# Review of a minibinder against bacterial cysteine dioxygenase

The target is a bacterial cysteine dioxygenase: MSNLAYQNESTYTLQQLAADVEAIVANEQEQANIVAATEPLLERFLAANSLPEEYCQPAPGRITTEHKEFTLYRLHRGPEDCFNIMAAIWPPGGSSGVHDHAGKWVVEGVYRNQLRTIRYKRLDDGTHTGHAELKETASLDLHPGDVSHVLSPNEEVHDFINQASEPVVSVHIYGGDIQV

The starting binder is: MPENVREDELPRSPDALFALVAAEYPDADVINIEFYEDEDGNLYVVVVFVDENGEERVRVYRYRRR

The two are predicted to dock like this:
């Protein structure tokens, strides 16, 4: 019975995810180890269908405007900002733009609908001001339940795009002390 | 005035947006960030947060793309 699948026999809540990620961050120093341990937790969370519906919808309007393009919820703030868990609602055609993560790790995945990721590698050695040369290294579609990660500095440049006509919901776990 | 007009590029990533908010509201506990565009090309970033007294507050930043 399809309706019985939603009863969460193997539930995994946001609160449990946050506690497990906190334990990983407290005991691991290397980004690769943190990401490797965190990816299966996020994958489990996405599969458990546990994100409250209020975080799957654009925020209620707070100002008078013609349309809302993007909503970013903070689902959990780790102690001393050692990590953050966020939900993003991507409007049709929405894009993050090509960006990096200031030397921090990220684990992210799709909860609802489909998001395209494009990965880049820097071709310059980082010594030339005002010019960055990028080569696309991967492009793939992420479906609900799919996860990916960012390790800095080697693979930290990417772009996300919602190429579809429906909103996309994604969940992101950002590492550490986000640089200001 | 509840919003600031900026001529710079809008921050493009969640970490940059949190840094922006933390610079102005170090004690704020951000709940969500909303993005809007009007037909004149103005971009609005609406930050919803809980202040030090536990009250929900809203701050609006406005940017011009062109």
């Amino acid at each position: 019975m399809s309706n019985l699948a939603y009863q969460n026999e193997s539930t995994y809540t946001l609160q449990q995810l946050a506690a497990d990620v906190e334990a990983i961050v407290a005991n691991e120093q290397e980004q690769a180890n943190i990401v490797a341990a965190t990816e299966p937790l996020l994958e489990r969370f996405l599969a458990a269908n546990s994100l409250p519906e209020e975080y799957c919808q654009p925020a209620p309007g707070r100002i008078t405007t013609e349309h809302k393009e993007f909503t970013l919820y903070r689902l959990h703030r780790g102690p001393e900002d050692c990590f953050n868990i966020m939900a993003a609602i991507w409007p049709p055609g929405g894009s993050s733009g090509v960006h990096d993560h200031a030397g921090k790790w990220v684990v992210e995945g799709v909860y609802r609908n489909q998001l395209r990721t494009i990965r880049y590698k820097r071709l310059d050695d980082g010594t030339h001001t005002g010019h960055a040369e990028l080569k696309e290294t991967a492009s793939l579609d992420l479906h609900p339940g799919d996860v990916s990660h960012v390790l800095s500095p080697n693979e930290e440049v990417h772009d996300f795009i919602n190429q579809a006509s429906e909103p996309v919901v994604s969940v992101h776990i950002y590492g550490g002390d986000i640089q200001v | 005035m509840p919003e600031n007009v900026r001529e710079d590029e809008l921050p493009r990533s969640p970490d940059a947006l949190f840094a922006l908010v933390a610079a102005e509201y170090p004690d704020a506990d951000v709940i969500n960030i909303e993005f809007y565009e009007d037909e004149d090309g103005n971009l609005y970033v609406v930050v919803v947060f809980v202040d030090e007294n536990g009250e929900e507050r809203v701050r609006v930043y406005r940017y011009r793309r062109r």

All structures and effects on binding described here are computational predictions, not measurements.

## The helix and the first strand

The D15Q, D27G variant is predicted to bind the target more avidly than the starting design. In the binder's helix, Asp15 rests against target Ile178, whereas Gln15 lies against target Lys104 and Tyr174 and hydrogen-bonds to the Gly175 backbone. A longer, neutral amide plausibly suits this site because it can donate a hydrogen bond. Binder loop position 27 has no lasting target contact with either residue, though its contribution cannot be separated. Both replacements carry forward in the running best.

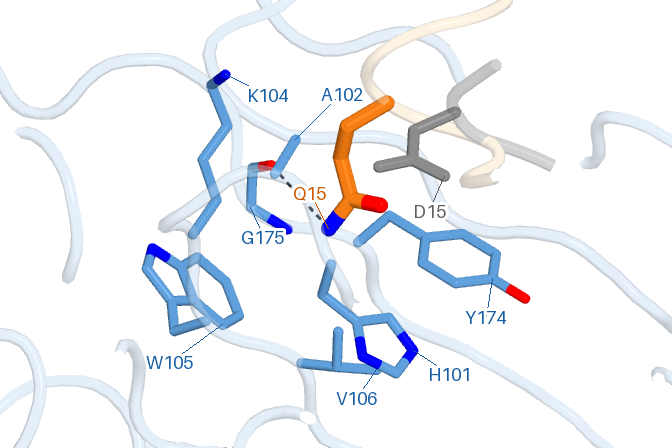
D15Q near target Lys104, Tyr174 and Gly175, with the old side chain gray, the new one orange and target residues blue. Throughout, dashed lines are the polar contacts of just the one model drawn; the text counts only contacts that most of the models share.

The next design combines Q15D, V30E and F35H, and it appears to impair modeled binding severely. The binder docks differently. Asp15 forms a salt bridge with target Lys104 but lacks the Gly175 hydrogen bond. In the binder's first strand, Glu30 loses the backbone bond to target Arg74, and His35 moves to target Ser96, abandoning Phe35's backbone pairing with target Glu69 and Phe70. Losing anchors at both ends of the strand probably outweighs the salt bridge.

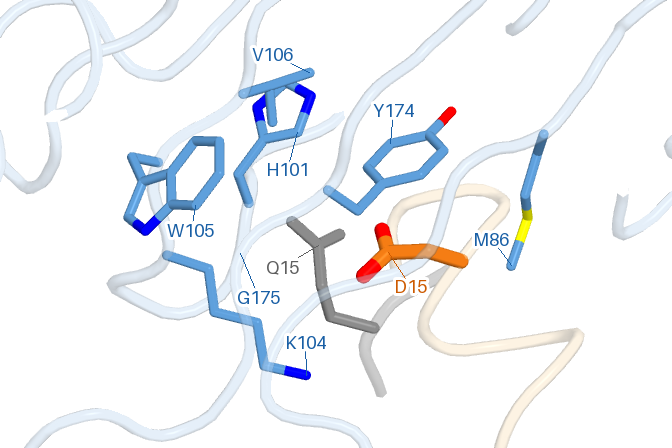
Q15D beside target Met86, Lys104, Tyr174 and Gly175.

For the A28L, E56F variant, predicted binding strength shrinks sharply. Binder Ala28, in the loop before the first strand, normally makes a backbone hydrogen bond to target Arg77, while Glu56 in the third strand only grazes target Arg62. The variant cannot be placed reliably on the target, so its contacts cannot explain the loss.

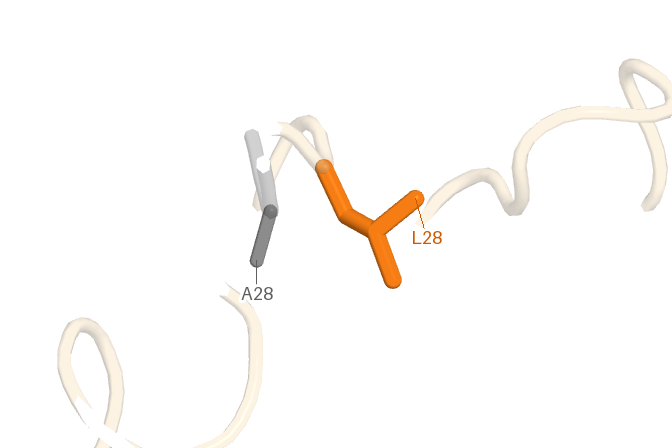
A28L, with no target residue close enough to be drawn.

Calculations indicate that V30T, N32D and Y36R together disfavor complex formation. In an altered pose, binder Thr30 bonds through its backbone to target Arg62 instead of Arg74. Asp32 trades Asn32's contact with target Tyr73 for salt bridges to Arg62 and Lys68. Arg36 finds no stable partner, whereas Tyr36 lies along target Ile63, Glu66, His67 and Lys68 and hydrogen-bonds to the Arg62 backbone. The new charge pairs apparently do not compensate for the original fit.

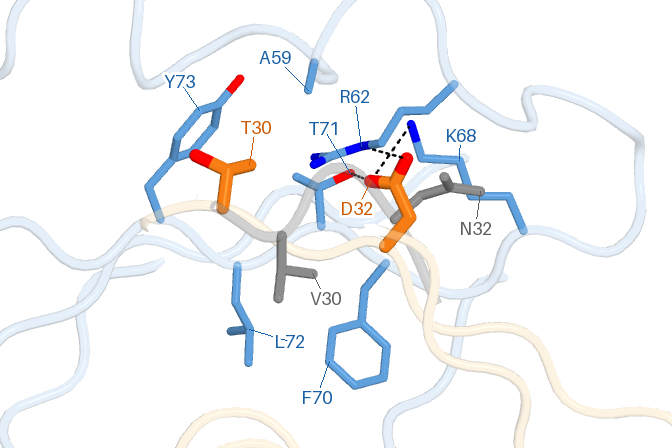
N32D and V30T near target Arg62, Lys68, Thr71 and Tyr73, with the old binder laid onto the new pose.

## The strand's far end and the loop before the helix

The binder with S13N and F35Y is expected to bind about as avidly as the running best. Binder loop position 13 touches target His101 as either serine or asparagine. Tyr35 preserves the backbone pairing with target Glu69 and Phe70 and still leans on Phe70. It loses target Leu72, which binder Ile33 now packs against. These conservative replacements seem to leave the interface largely intact, and neither is kept.

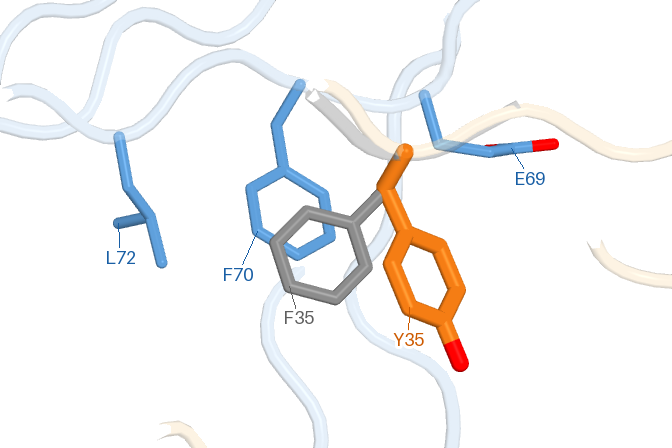
F35Y beside target Glu69, Phe70 and Leu72.

The E34R, Y36R, E37I variant is predicted to bind far less avidly than the running best. Binder Glu34 forms salt bridges with target Arg62 and Lys68, while Arg34 pairs with Glu69 instead. Arg36 keeps Ile63 but loses the tyrosine's hydrogen bond and most of its reach along that target loop. Ile37 removes an acid near target Glu69, yet the backbone bonds from binder 37 to His67 and from binder 35 to Glu69 disappear. Added positive charge may be a poor match for a loop carrying Arg62 and Lys68.

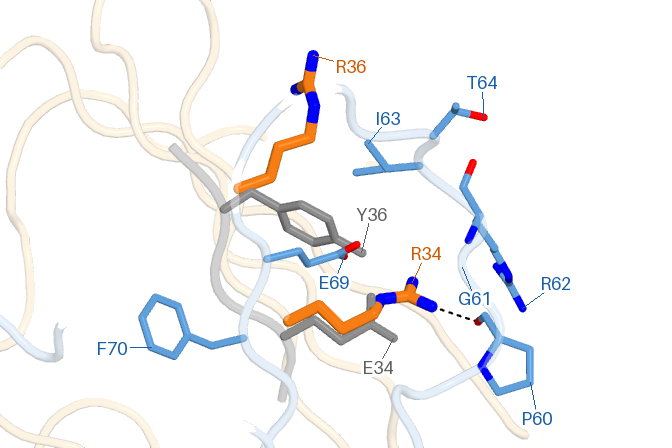
E34R and Y36R near target Gly61, Arg62, Ile63 and Glu69.

Modeled next are R12F and F35D, which appear to leave binding about unchanged. Phe12 loses binder Arg12's hydrogen bond to the target Val98 backbone. Asp35 gives up target Leu72 but hydrogen-bonds to His67 and the backbone of Lys68, Glu69 and Phe70. The pose shifts, and the binder's N-terminal segment reaches target Leu123 and Leu134. These gains may offset the losses, suggesting that a ring at 35 is not indispensable. The running best stands.

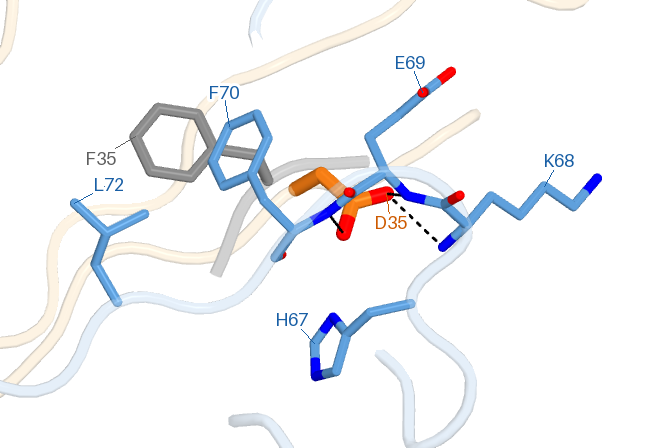
F35D among target His67, Lys68, Glu69, Phe70 and Leu72.

For the R12K, A28S, Y36F variant, computed binding strength falls steeply. Binder Lys12 loses the bond to target Val98, and Ser28 loses the bond to target Arg77. Phe36 retains contact with target Ile63, His67 and Lys68 but has no hydroxyl, and the hydrogen bond to the Arg62 backbone is gone. Binder Glu34 also lets go of Arg62. Modest replacements thus seem to loosen several polar anchors at once, with no single one clearly responsible.

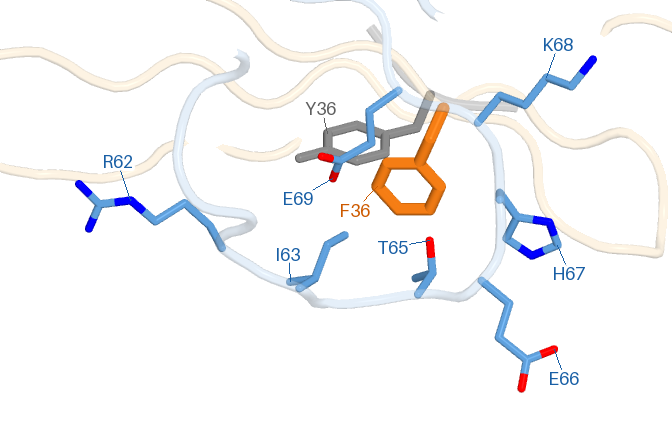
Y36F along target Arg62, Ile63, His67 and Lys68.

## The strand near target Arg74

Calculations indicate that A22D, V30Y and I31V strongly disfavor the complex. In the binder's helix, Ala22 has no regular target contact, while Asp22 gains salt bridges to target Arg74 and Arg77, although it also approaches Asp81. Meanwhile, binder positions 30 and 31 lose their backbone bonds to Arg74, and binder Asp29 loses its salt bridge there. Asp22 may compete for that arginine, or the strand replacements may disturb the pairing.

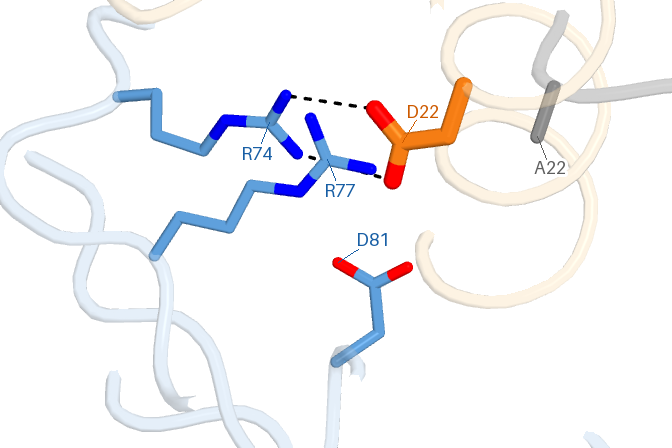
A22D beside target Arg74, Arg77 and Asp81.

The binder with V30T and I31E is expected to bind much less avidly than the running best. Both binder positions normally hold target Arg74 through their backbones, and no dependable pose emerges for the variant. Making these hydrophobic residues polar could destabilize the strand, but there are no contacts to confirm that.

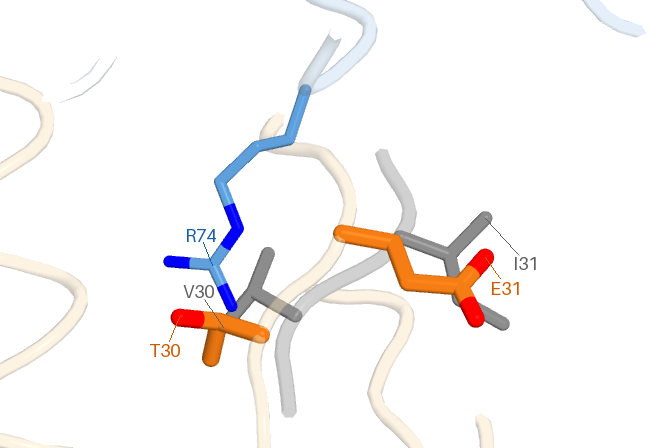
I31E and V30T near target Arg74, with the variant laid onto the earlier design's pose.

The V30I, V50I variant is predicted to bind the target more avidly than the running best. Binder Ile30 keeps the backbone bond to target Arg74 and adds packing against it. Isoleucine preserves valine's strand-favoring branched shape while offering more nonpolar surface. Position 50, in the binder's second strand, has no persistent target contact before or after, so any contribution is presumably indirect. Binder Phe18 also gains target Tyr174. Both replacements carry forward.

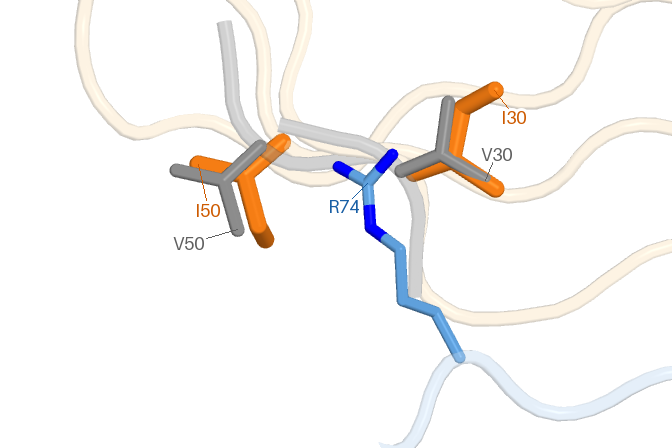
V30I and V50I, with target Arg74.

A design with R12E, I30Y and V58E appears to weaken modeled binding greatly. Binder Glu12 loses the arginine's faint contact with the target's Val98 to Asp100 segment. In a shifted pose, Tyr30 leaves target Arg74 for Ala59, Pro60 and Tyr73. Glu58, in the third strand, turns a glancing contact with target Arg62 into a salt bridge, but the binder's helix loses contacts with Lys104 and Tyr174. Tyrosine at 30 again accompanies loss of the Arg74 bond, suggesting that it fits poorly.

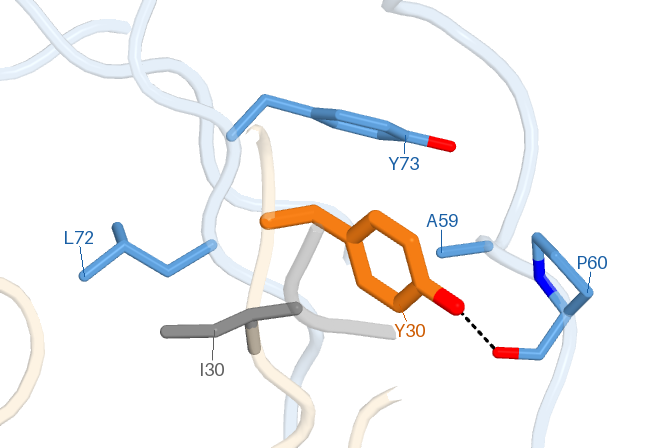
I30Y near target Ala59, Pro60 and Tyr73, with the old binder laid onto the new pose.

## The helix and its surroundings

For the L10E, S13A, N32A variant, predicted binding strength grows. Binder loop position 10 stays clear of the target. Ala13 touches target His101 and Ala102, where Ser13 touches Asp100 and His101, and Ala32 keeps the asparagine's contact with target Tyr73. Binder Phe18 gains target Asn84, and Glu34 settles against target Lys68. Small nonpolar side chains may allow closer seating, though the credit belongs to the set. All three carry forward.

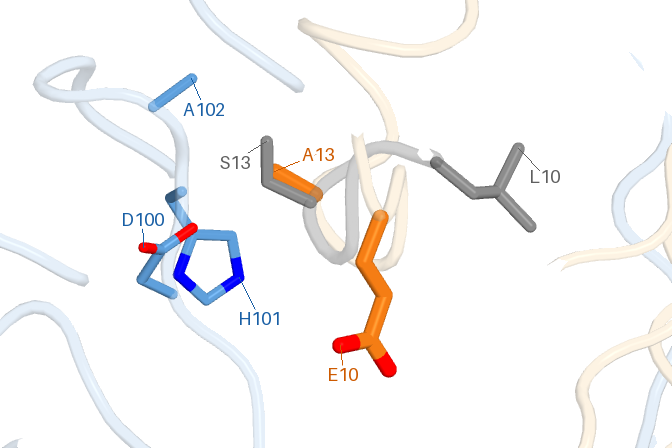
S13A and L10E, with target Asp100, His101 and Ala102.

Calculations indicate that L17V and N53D disfavor complex formation. Neither binder position, 17 in the helix or 53 in a loop, engages the target consistently before or after. Valine is less favorable in helices than leucine, which could matter, but the small contact changes elsewhere do not explain the result.

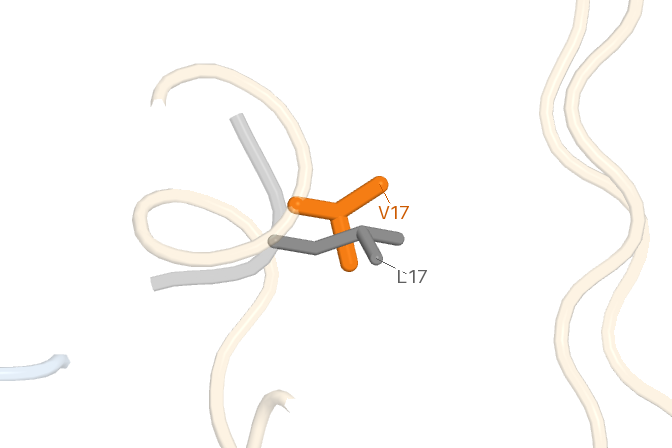
L17V, with no target residue close enough to be drawn.

The binder with A16I, F18Q and F35S is expected to bind far less avidly than the running best. In the binder's helix, Ile16 extends alanine's faint contact into packing with target Ala102 and Ile178. Gln18 hydrogen-bonds to target Arg74 but surrenders Phe18's contacts with Asn84, Met86 and Tyr174. Ser35 keeps the backbone pairing and loses target Leu72. Since an earlier design tolerates aspartate at 35, losing the ring at 18 is the likelier cause, although it is not tested alone.

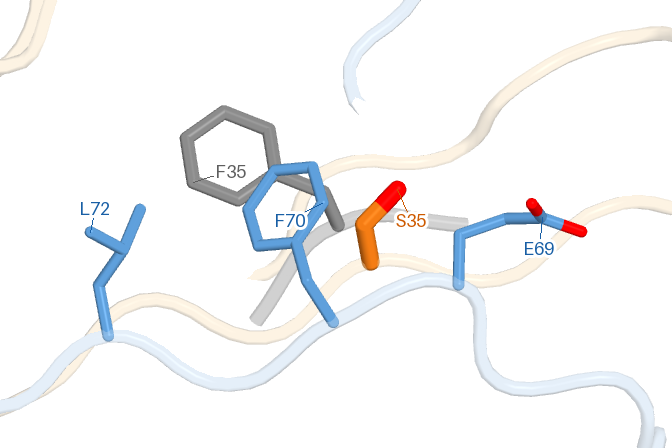
F35S beside target Glu69, Phe70 and Leu72.

## The whole interface

The best design overall carries L10E, S13A, D15Q, D27G, V30I, N32A and V50I. It has a confidently modeled interface and is predicted to bind far better than the start.

Its sequence is: MPENVREDEEPRAPQALFALVAAEYPGADIIAIEFYEDEDGNLYVVVVFIDENGEERVRVYRYRRR

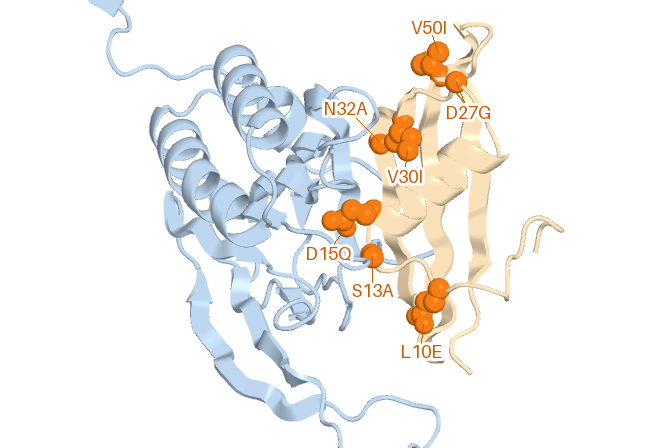
The final complex, with the target pale blue, the binder pale orange and side chains that differ from the start as orange spheres.

The predictions favor a binder strand that pairs with the target's edge: binder 31 with Arg74, 33 with Leu72, and 35 with Glu69 and Phe70. They favor branched hydrophobic residues at binder 30 and 31, with Asp29 facing target Arg74 and alanine at 28 and 32. Position 35 appears more tolerant, although the best design keeps phenylalanine.

At the target loop from Arg62 to Lys68, the favored binder offers acids at 34 and 56 and Tyr36 for both packing and hydrogen bonding. Binder Tyr44, Val46 and Val48 cover target Arg62 and Ile63. Around the helix, the predictions favor a small Ala13 near target His101 and Ala102, Pro14 against Leu72 and Tyr174, a neutral Gln15 reaching the Gly175 backbone, and an aromatic Phe18 over Met86 and Tyr174.

The predictions argue against polar residues or tyrosine at binder 30, arginine at 34 or 36, loss of the Tyr36 hydroxyl or Phe18 ring, and salt bridges gained at the expense of backbone pairing. Every design combines replacements, so these single-position preferences remain inferences.